The target is a ribbon-helix-helix domain-containing protein from Acetobacter.

Target sequence: MSAHLRKRSLILSGHDTSVALEPEFWRVLEDMARQHQQPLPVLVAQMDTERPPFQSLASFLRVQTVLWLQKQPAAHPTETSA

Starting nanobody, numbered sequentially along its chain: QVQLVESGGGLVRTGGSLRLSCAASGSPLSLYVAKWYRQAPGLQREWIATIHYNGELKYASSVEGRFTGSRENEETVYLYLNNLEPEDTAVYYCEVKVIVDFESYWGQGTQVTVSS

A model of the two together, with the target as the first chain:
Amino acid sequence: MSAHLRKRSLILSGHDTSVALEPEFWRVLEDMARQHQQPLPVLVAQMDTERPPFQSLASFLRVQTVLWLQKQPAAHPTETSA
Amino acid sequence: QVQLVESGGGLVRTGGSLRLSCAASGSPLSLYVAKWYRQAPGLQREWIATIHYNGELKYASSVEGRFTGSRENEETVYLYLNNLEPEDTAVYYCEVKVIVDFESYWGQGTQVTVSS
């Protein structure tokens, strides 16, 4: 199993924050952002406002991506025809 | 689709206690943050407590020390109201928010009346 983490820098509450997640989680977060028609940093900042005080941002984001996938229909739409 | 049922309101004397419940159907509360608000007549709705999806808690200063939230199972969150004062008289609302969708669901509210 590869432990390759990808870091992204985000500004959260005016503070530079570095988040390291596996690419699979970044991919889901990008899909979430697209569905909400928001830039990924905006989505993450909005999600972070609801993060439990003692949970790390990386752990929170991983959990939320899994929960989001569990809500999705079993059959995913293919890429748009456009 | 989330449907909410709030309960537990009533009439109580100053210094009394009540337990409010917010039951969500349609998905386990593990997907949601639950928040409690109240609205007294003629005033704006006031946030009073947050119960995070993992059970961690946050309170408005006006109720800290007197109110306690809990998440005791996958379907229901509670707000324990202790040492009630007449100023706590309000309709209490539960909001359940789906973090990833930013959608909020509200119940119809439950009346709390604290008499002198």

All structures and outcomes here are computed predictions, and none has been tested in an experiment.

## Variant 1

Q: What follows from changing the binder's L to D at position 31, K to E at 35 and E to T at 56?

A: These substitutions are expected to hurt. In CDR1, D31 trades a hydrophobic contact with target L67 for a hydrogen bond to target Q64. The charge reversal at 35 removes a salt bridge to target E50, while T56 in CDR2 loses the target's P52–F54 loop. The starting design remains the parent sequence.

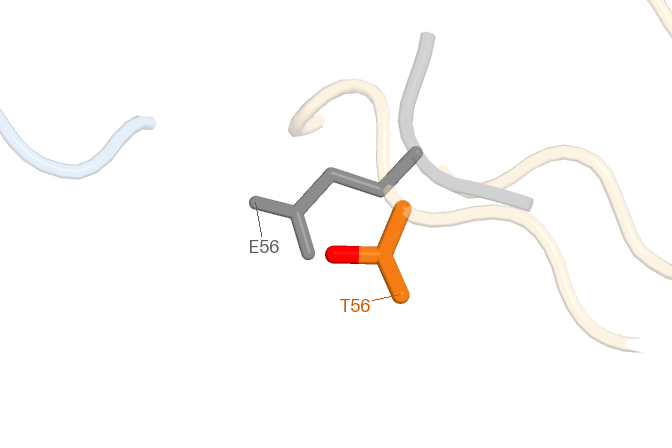
E to T at 56, with the old binder laid onto the new pose; old side chains are gray, new ones orange and target residues blue, though none is near enough to draw here. These views use one predicted model apiece and draw its polar contacts as dashes; a bond that most other predictions lack is treated as absent in the text.

## Variant 2

Q: How does the binder fare with H to M at position 52 and V to W at 98?

A: The pair is expected to hurt badly. Binder H52 lies against target P52 and P53 and hydrogen-bonds to the backbone of E50, while V98 in CDR3 meets target K71. Methionine lacks histidine's ring and tryptophan needs extra room, but the variant has no reliable placement to show which matters.

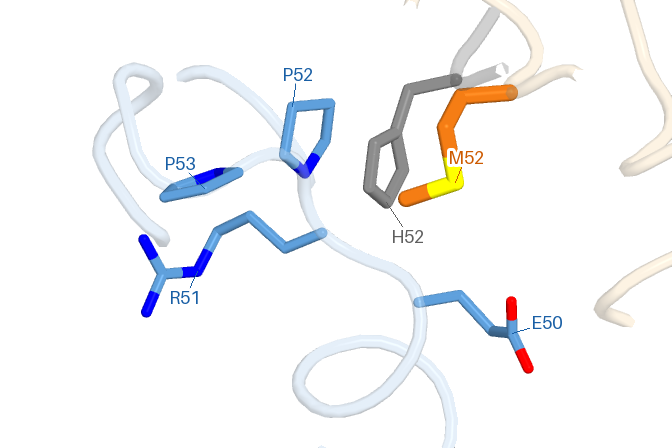
H to M at 52, with target E50, R51, P52 and P53.

## Variant 3

Q: What about N to I at position 54, E to F at 56 and V to E at 98?

A: A large loss is predicted, and the binding arrangement becomes uncertain. In the parent sequence, N54 touches target P52, and E56 hydrogen-bonds to the backbone of target F54. Hydrophobic replacements may suit this loop poorly, although the new charge at 98 could also contribute.

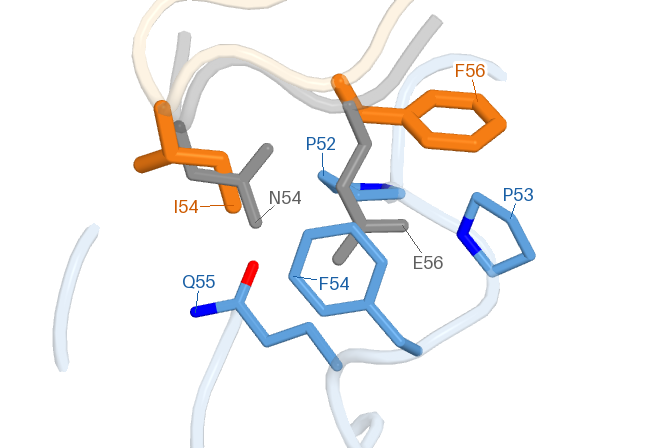
E to F at 56 and N to I at 54, with target P52, P53, F54 and Q55.

## Variant 4

Q: What is the effect of H to Y at position 52 with V to I at 100?

A: This is expected to help, and it becomes the parent sequence. Y52 gives up histidine's hydrogen bond but spreads along target E50, R51, P52 and P53, plausibly because a broad ring suits prolines. I100 keeps valine's contacts with target M32 and W68 and its backbone hydrogen bond to H36, though it loses Q64. The gain comes even though binder D101 loses its salt bridge to target K71, and neither substitution can be credited alone.

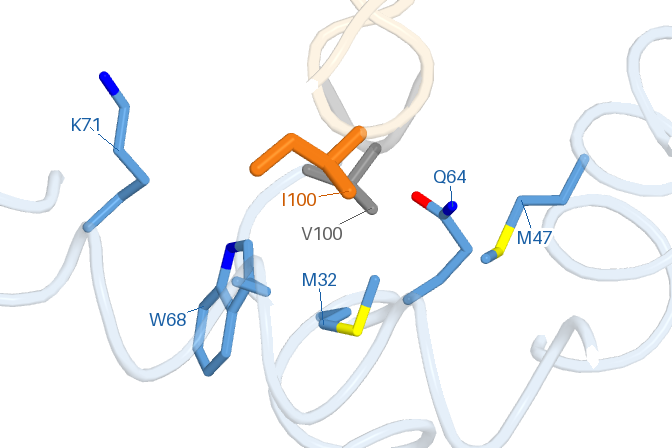
V to I at 100, with target M32, M47, Q64, W68 and K71.

## Variant 5

Q: Suppose the binder takes Y to K at position 53, I to Y at 99 and F to Y at 102?

A: The combination is expected to hurt severely, leaving no dependable model of the complex. Binder Y53 had covered target P52, F60 and V63, I99 had met E50, F60 and Q64, and F102 had rested against H36, L43 and Q46. A charge and added hydroxyls may be unwelcome on these partly hydrophobic surfaces.

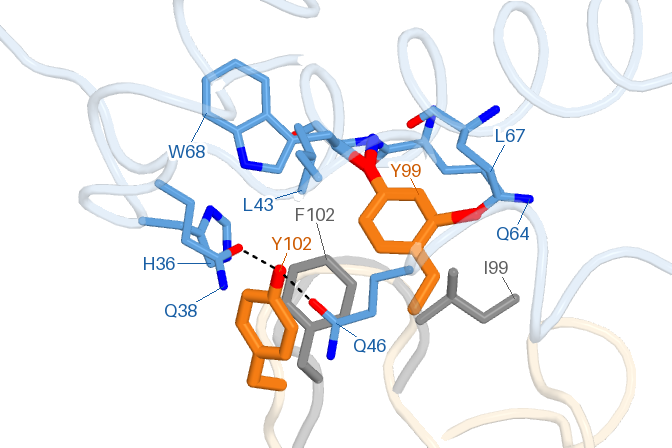
F to Y at 102 and I to Y at 99, with target H36, Q38, L43, Q46, Q64, L67 and W68.

## Variant 6

Q: What happens in CDR2 with Y to R at position 52 and Y to V at 53?

A: Predicted binding suffers greatly, and the binder cannot be placed with confidence. Both rings that lay against target P52 are gone, along with the hydroxyl that can bond to target Q55. Flexible arginine and short valine probably cannot replace those flat surfaces.

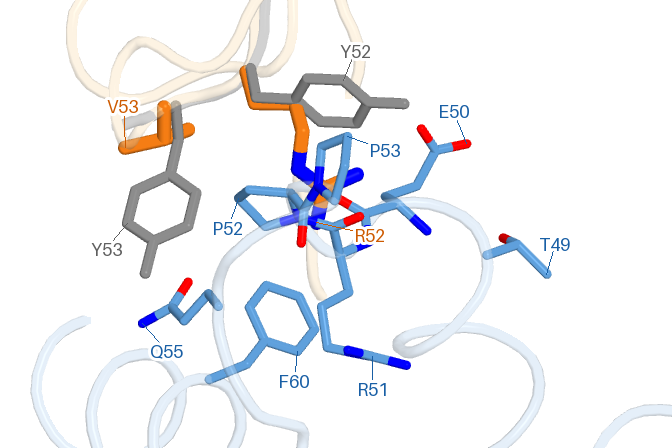
Y to V at 53 and Y to R at 52, laid onto the earlier pose, with target E50, R51, P52, P53, Q55 and F60.

## Variant 7

Q: What comes of P to S at position 28 and F to L at 102?

A: Little change is expected, so the parent sequence stands. P28 in CDR1 only grazes target K71, and serine makes no lasting contact. L102 keeps target H36 and Q46 while losing L43, which suggests that this site does not require an aromatic ring.

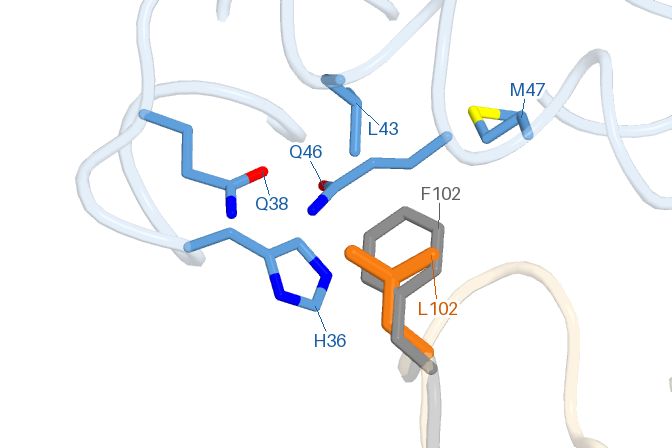
F to L at 102, with target H36, Q38, L43, Q46 and M47.

## Variant 8

Q: How does CDR3 respond to I to H at position 99, I to W at 100 and F to W at 102?

A: The trio is expected to hurt. H99 leaves target E50, F60 and Q64 for L67. W100 meets target L67 and W68 but loses M32 and the backbone bond to H36, while W102 exchanges Q46 for M47. Binder Y32 now reaches target E50 and F60, so the bulky rings appear to shift how the binder sits.

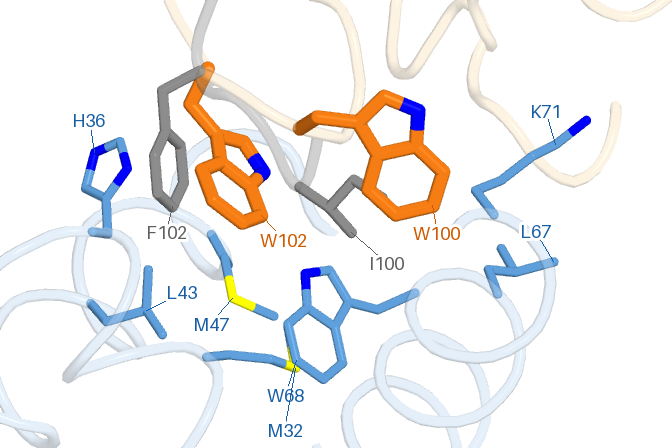
I to W at 100 and F to W at 102, with target M32, H36, L43, M47, L67, W68 and K71.

## Variant 9

Q: What results from Y to I at position 53 with I to T at 99?

A: A steep decline is predicted, with no trustworthy bound structure. Both original side chains touch target F60. Isoleucine cannot make tyrosine's hydrogen bond to target Q55, and threonine is smaller and more polar than isoleucine, so the pair may leave this hydrophobic patch poorly covered.

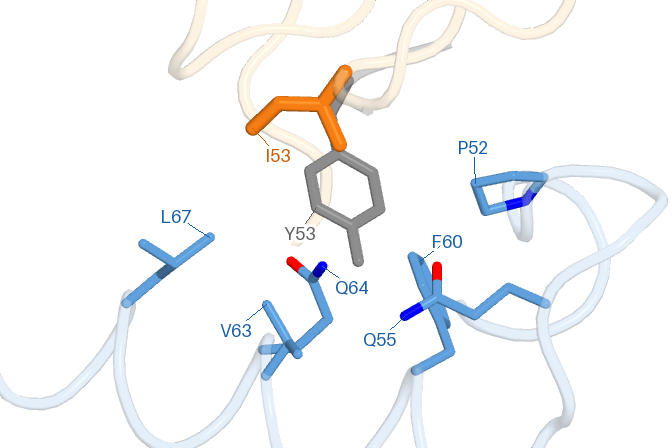
Y to I at 53, with target P52, Q55, F60, V63, Q64 and L67.

## Variant 10

Q: What does P to S at position 28 do alongside N to D at 54?

A: Together they are expected to hurt. S28 brushes target K71 as proline did, and D54 touches target P52 as asparagine did. Aspartate adds a negative charge, but the contacts do not explain the decline.

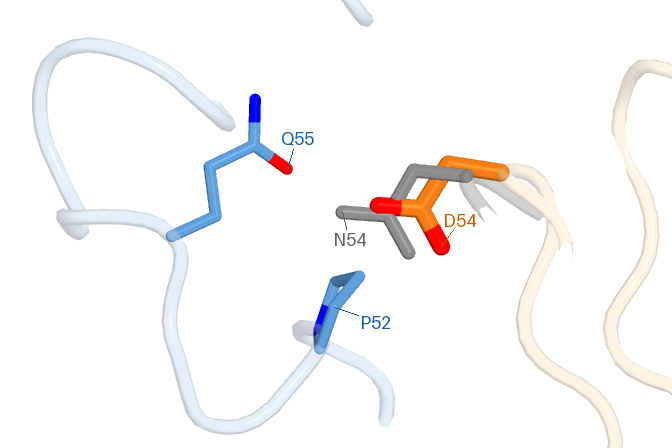
N to D at 54, with target P52 and Q55.

## Variant 11

Q: What about P to F at position 28, L to E at 31 and I to T at 100?

A: The expected effect is roughly neutral, and the parent sequence is kept. F28 finds no stable partner, and E31 retains target K71 but loses L67. T100, branched like isoleucine, preserves the contacts with target M32, H36 and W68, reaches Q64 and hydrogen-bonds to K71. Binder D101 also regains its salt bridge, so gains may offset losses.

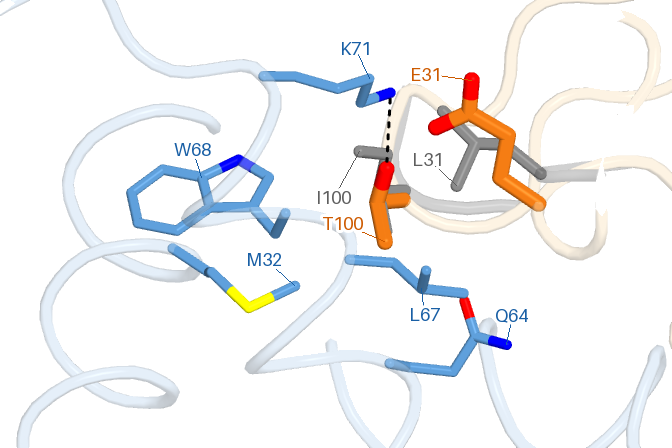
I to T at 100 and L to E at 31, with target M32, Q64, L67, W68 and K71.

## Variant 12

Q: How does the design fare with E to S at position 56 and I to P at 99?

A: This is expected to hurt a great deal. Short S56 reaches only target P53, losing P52, F54 and the hydrogen bond. P99 still meets target E50 and F60 but not Q64, and its rigid backbone may distort CDR3.

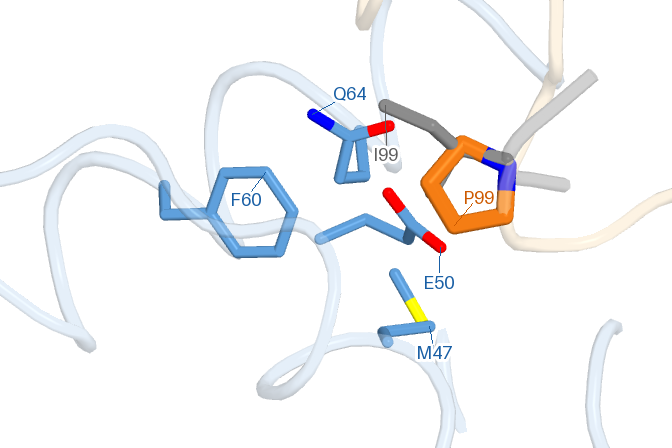
I to P at 99, with target M47, E50, F60 and Q64.

## Variant 13

Q: What follows from E to Y at position 56 and F to E at 102?

A: The prediction is that they hurt. Y56 stays against target P53 and F54 but loses P52 and the hydrogen bond. E102 gives up target H36 and L43 and only skims Q46, as might be expected of a charge at a site that accepts hydrophobic groups.

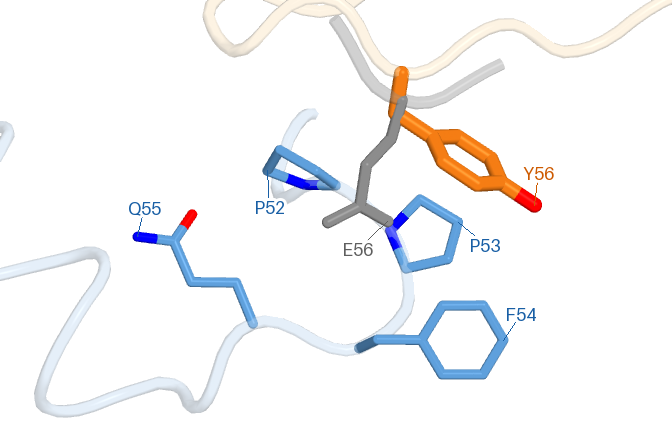
E to Y at 56, with target P52, P53, F54 and Q55.

## Variant 14

Q: What is the effect of P to S at position 28, S to G at 30 and F to L at 102?

A: The set is expected to help and becomes the parent sequence. Binder S30 had grazed target L67, whereas neither G30 nor S28 holds a contact. L102 keeps target H36, L43 and Q46, and I100 adds Q64, L67 and K71, although binder L31 loses K71. Only G30 separates this from the neutral variant 7, so glycine appears decisive in this background, perhaps by letting CDR1 flex and CDR3 settle closer.

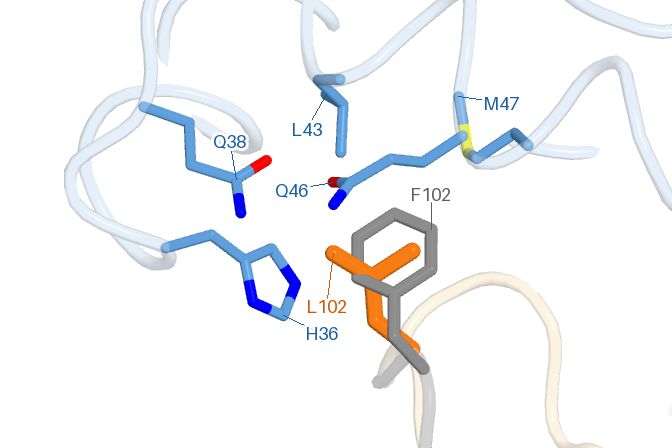
F to L at 102, with target H36, Q38, L43, Q46 and M47.

## Variant 15

Q: Suppose the substitutions are S to W at position 28, V to Y at 33 and Y to F at 52?

A: They are expected to hurt substantially. W28 merely brushes target K71, and F52 keeps tyrosine's contacts. Y33 in CDR1 hydrogen-bonds to target E50, which valine scarcely reached, but binder I99 loses M47 and E50, and L31 loses L67. The added bulk may push these neighbors out of place.

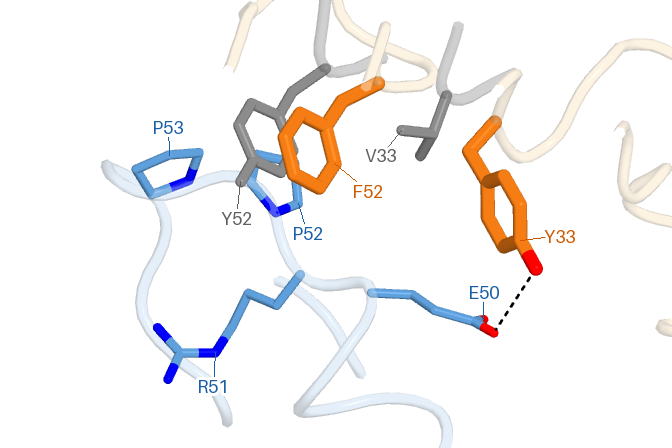
Y to F at 52 and V to Y at 33, with target E50, R51, P52 and P53.

## Variant 16

Q: What comes of E to S at position 56, I to L at 99 and D to V at 101?

A: A large setback is expected. S56 all but leaves the target loop, L99 exchanges target M47 for Q64, and uncharged V101 loses the salt bridge that this parent sequence makes with target K71. Binder I100 also loses M32 and Q64, and L102 loses H36, suggesting that CDR3 as a whole fits less well.

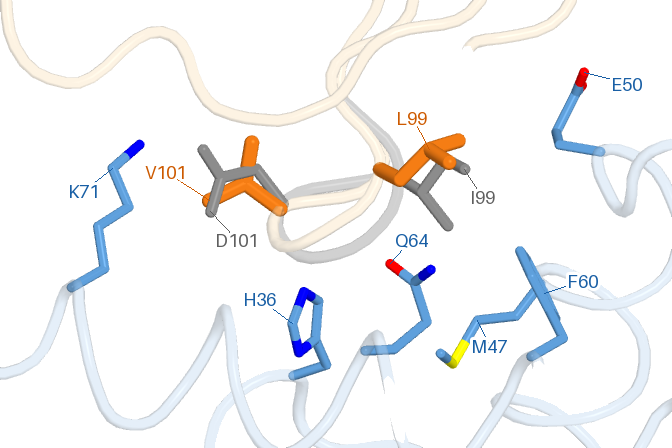
I to L at 99 and D to V at 101, with target H36, M47, E50, F60, Q64 and K71.

## Variant 17

Q: What happens with N to D at position 54, E to T at 56 and D to E at 101?

A: No real difference is expected, and the parent sequence stays. D54 still touches target P52, and T56 holds P53 and F54 without a hydrogen bond. E101 makes no salt bridge to target K71. Binder V33 gains target E50 as Y53 loses V63. The polar bonds at 56 and 101 therefore seem dispensable here.

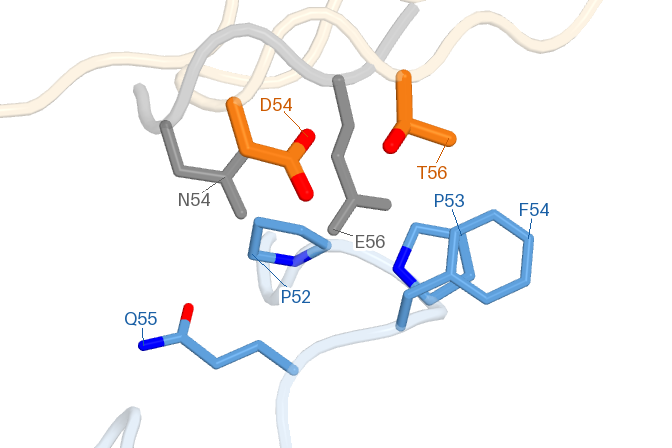
E to T at 56 and N to D at 54, with target P52, P53, F54 and Q55.

## Variant 18

Q: What results from Y to F at position 52, I to V at 99 and D to T at 101?

A: These substitutions are expected to hurt. F52 preserves tyrosine's contacts, and V99 keeps isoleucine's while adding target Q64. T101 loses the salt bridge to target K71, but variant 17 tolerates that loss, so the contacts leave the result largely unexplained.

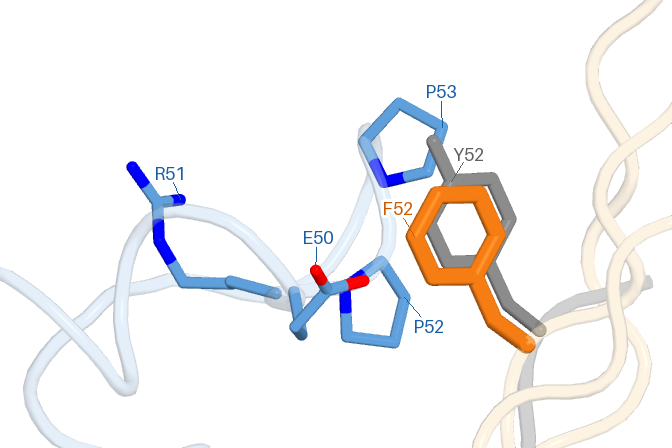
Y to F at 52, with target E50, R51, P52 and P53.

## What the predictions favor

The best design is variant 14, which carries P to S at 28, S to G at 30, H to Y at 52, V to I at 100 and F to L at 102. It is predicted to be far better than the start, with moderate confidence in its interface.

Final sequence: QVQLVESGGGLVRTGGSLRLSCAASGSSLGLYVAKWYRQAPGLQREWIATIYYNGELKYASSVEGRFTGSRENEETVYLYLNNLEPEDTAVYYCEVKVIIDLESYWGQGTQVTVSS

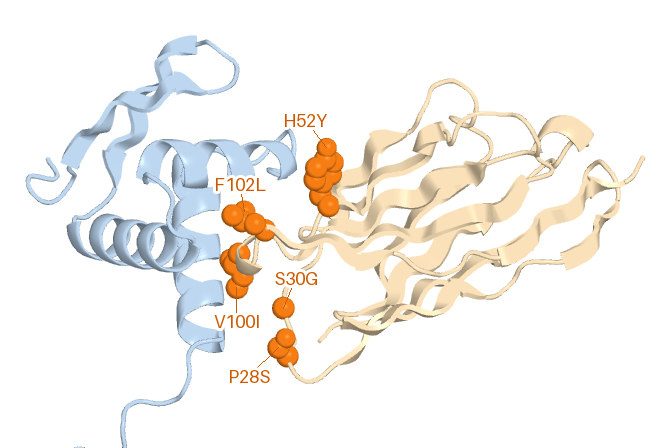
The final complex, with the target pale blue, the binder pale orange and side chains that differ from the start as orange spheres.

Against the target's proline-rich loop and nearby F60, the predictions favor tyrosines at binder positions 52 and 53. Against the helices, they favor isoleucine at 99, a compact branched residue at 100, and leucine or phenylalanine at 102. Glycine at 30 appears to help indirectly. Binder K35 and K97 complement target E50, while the bonds made by E56 and D101 seem more negotiable.

The predictions discourage bulky rings at binder positions 33 and 98 through 100, serine at 56, and negative charge at 35 or 102. Every variant that replaces Y52, Y53 or I99 is expected to hurt, though each carries other substitutions too, so these cautions rest on combinations.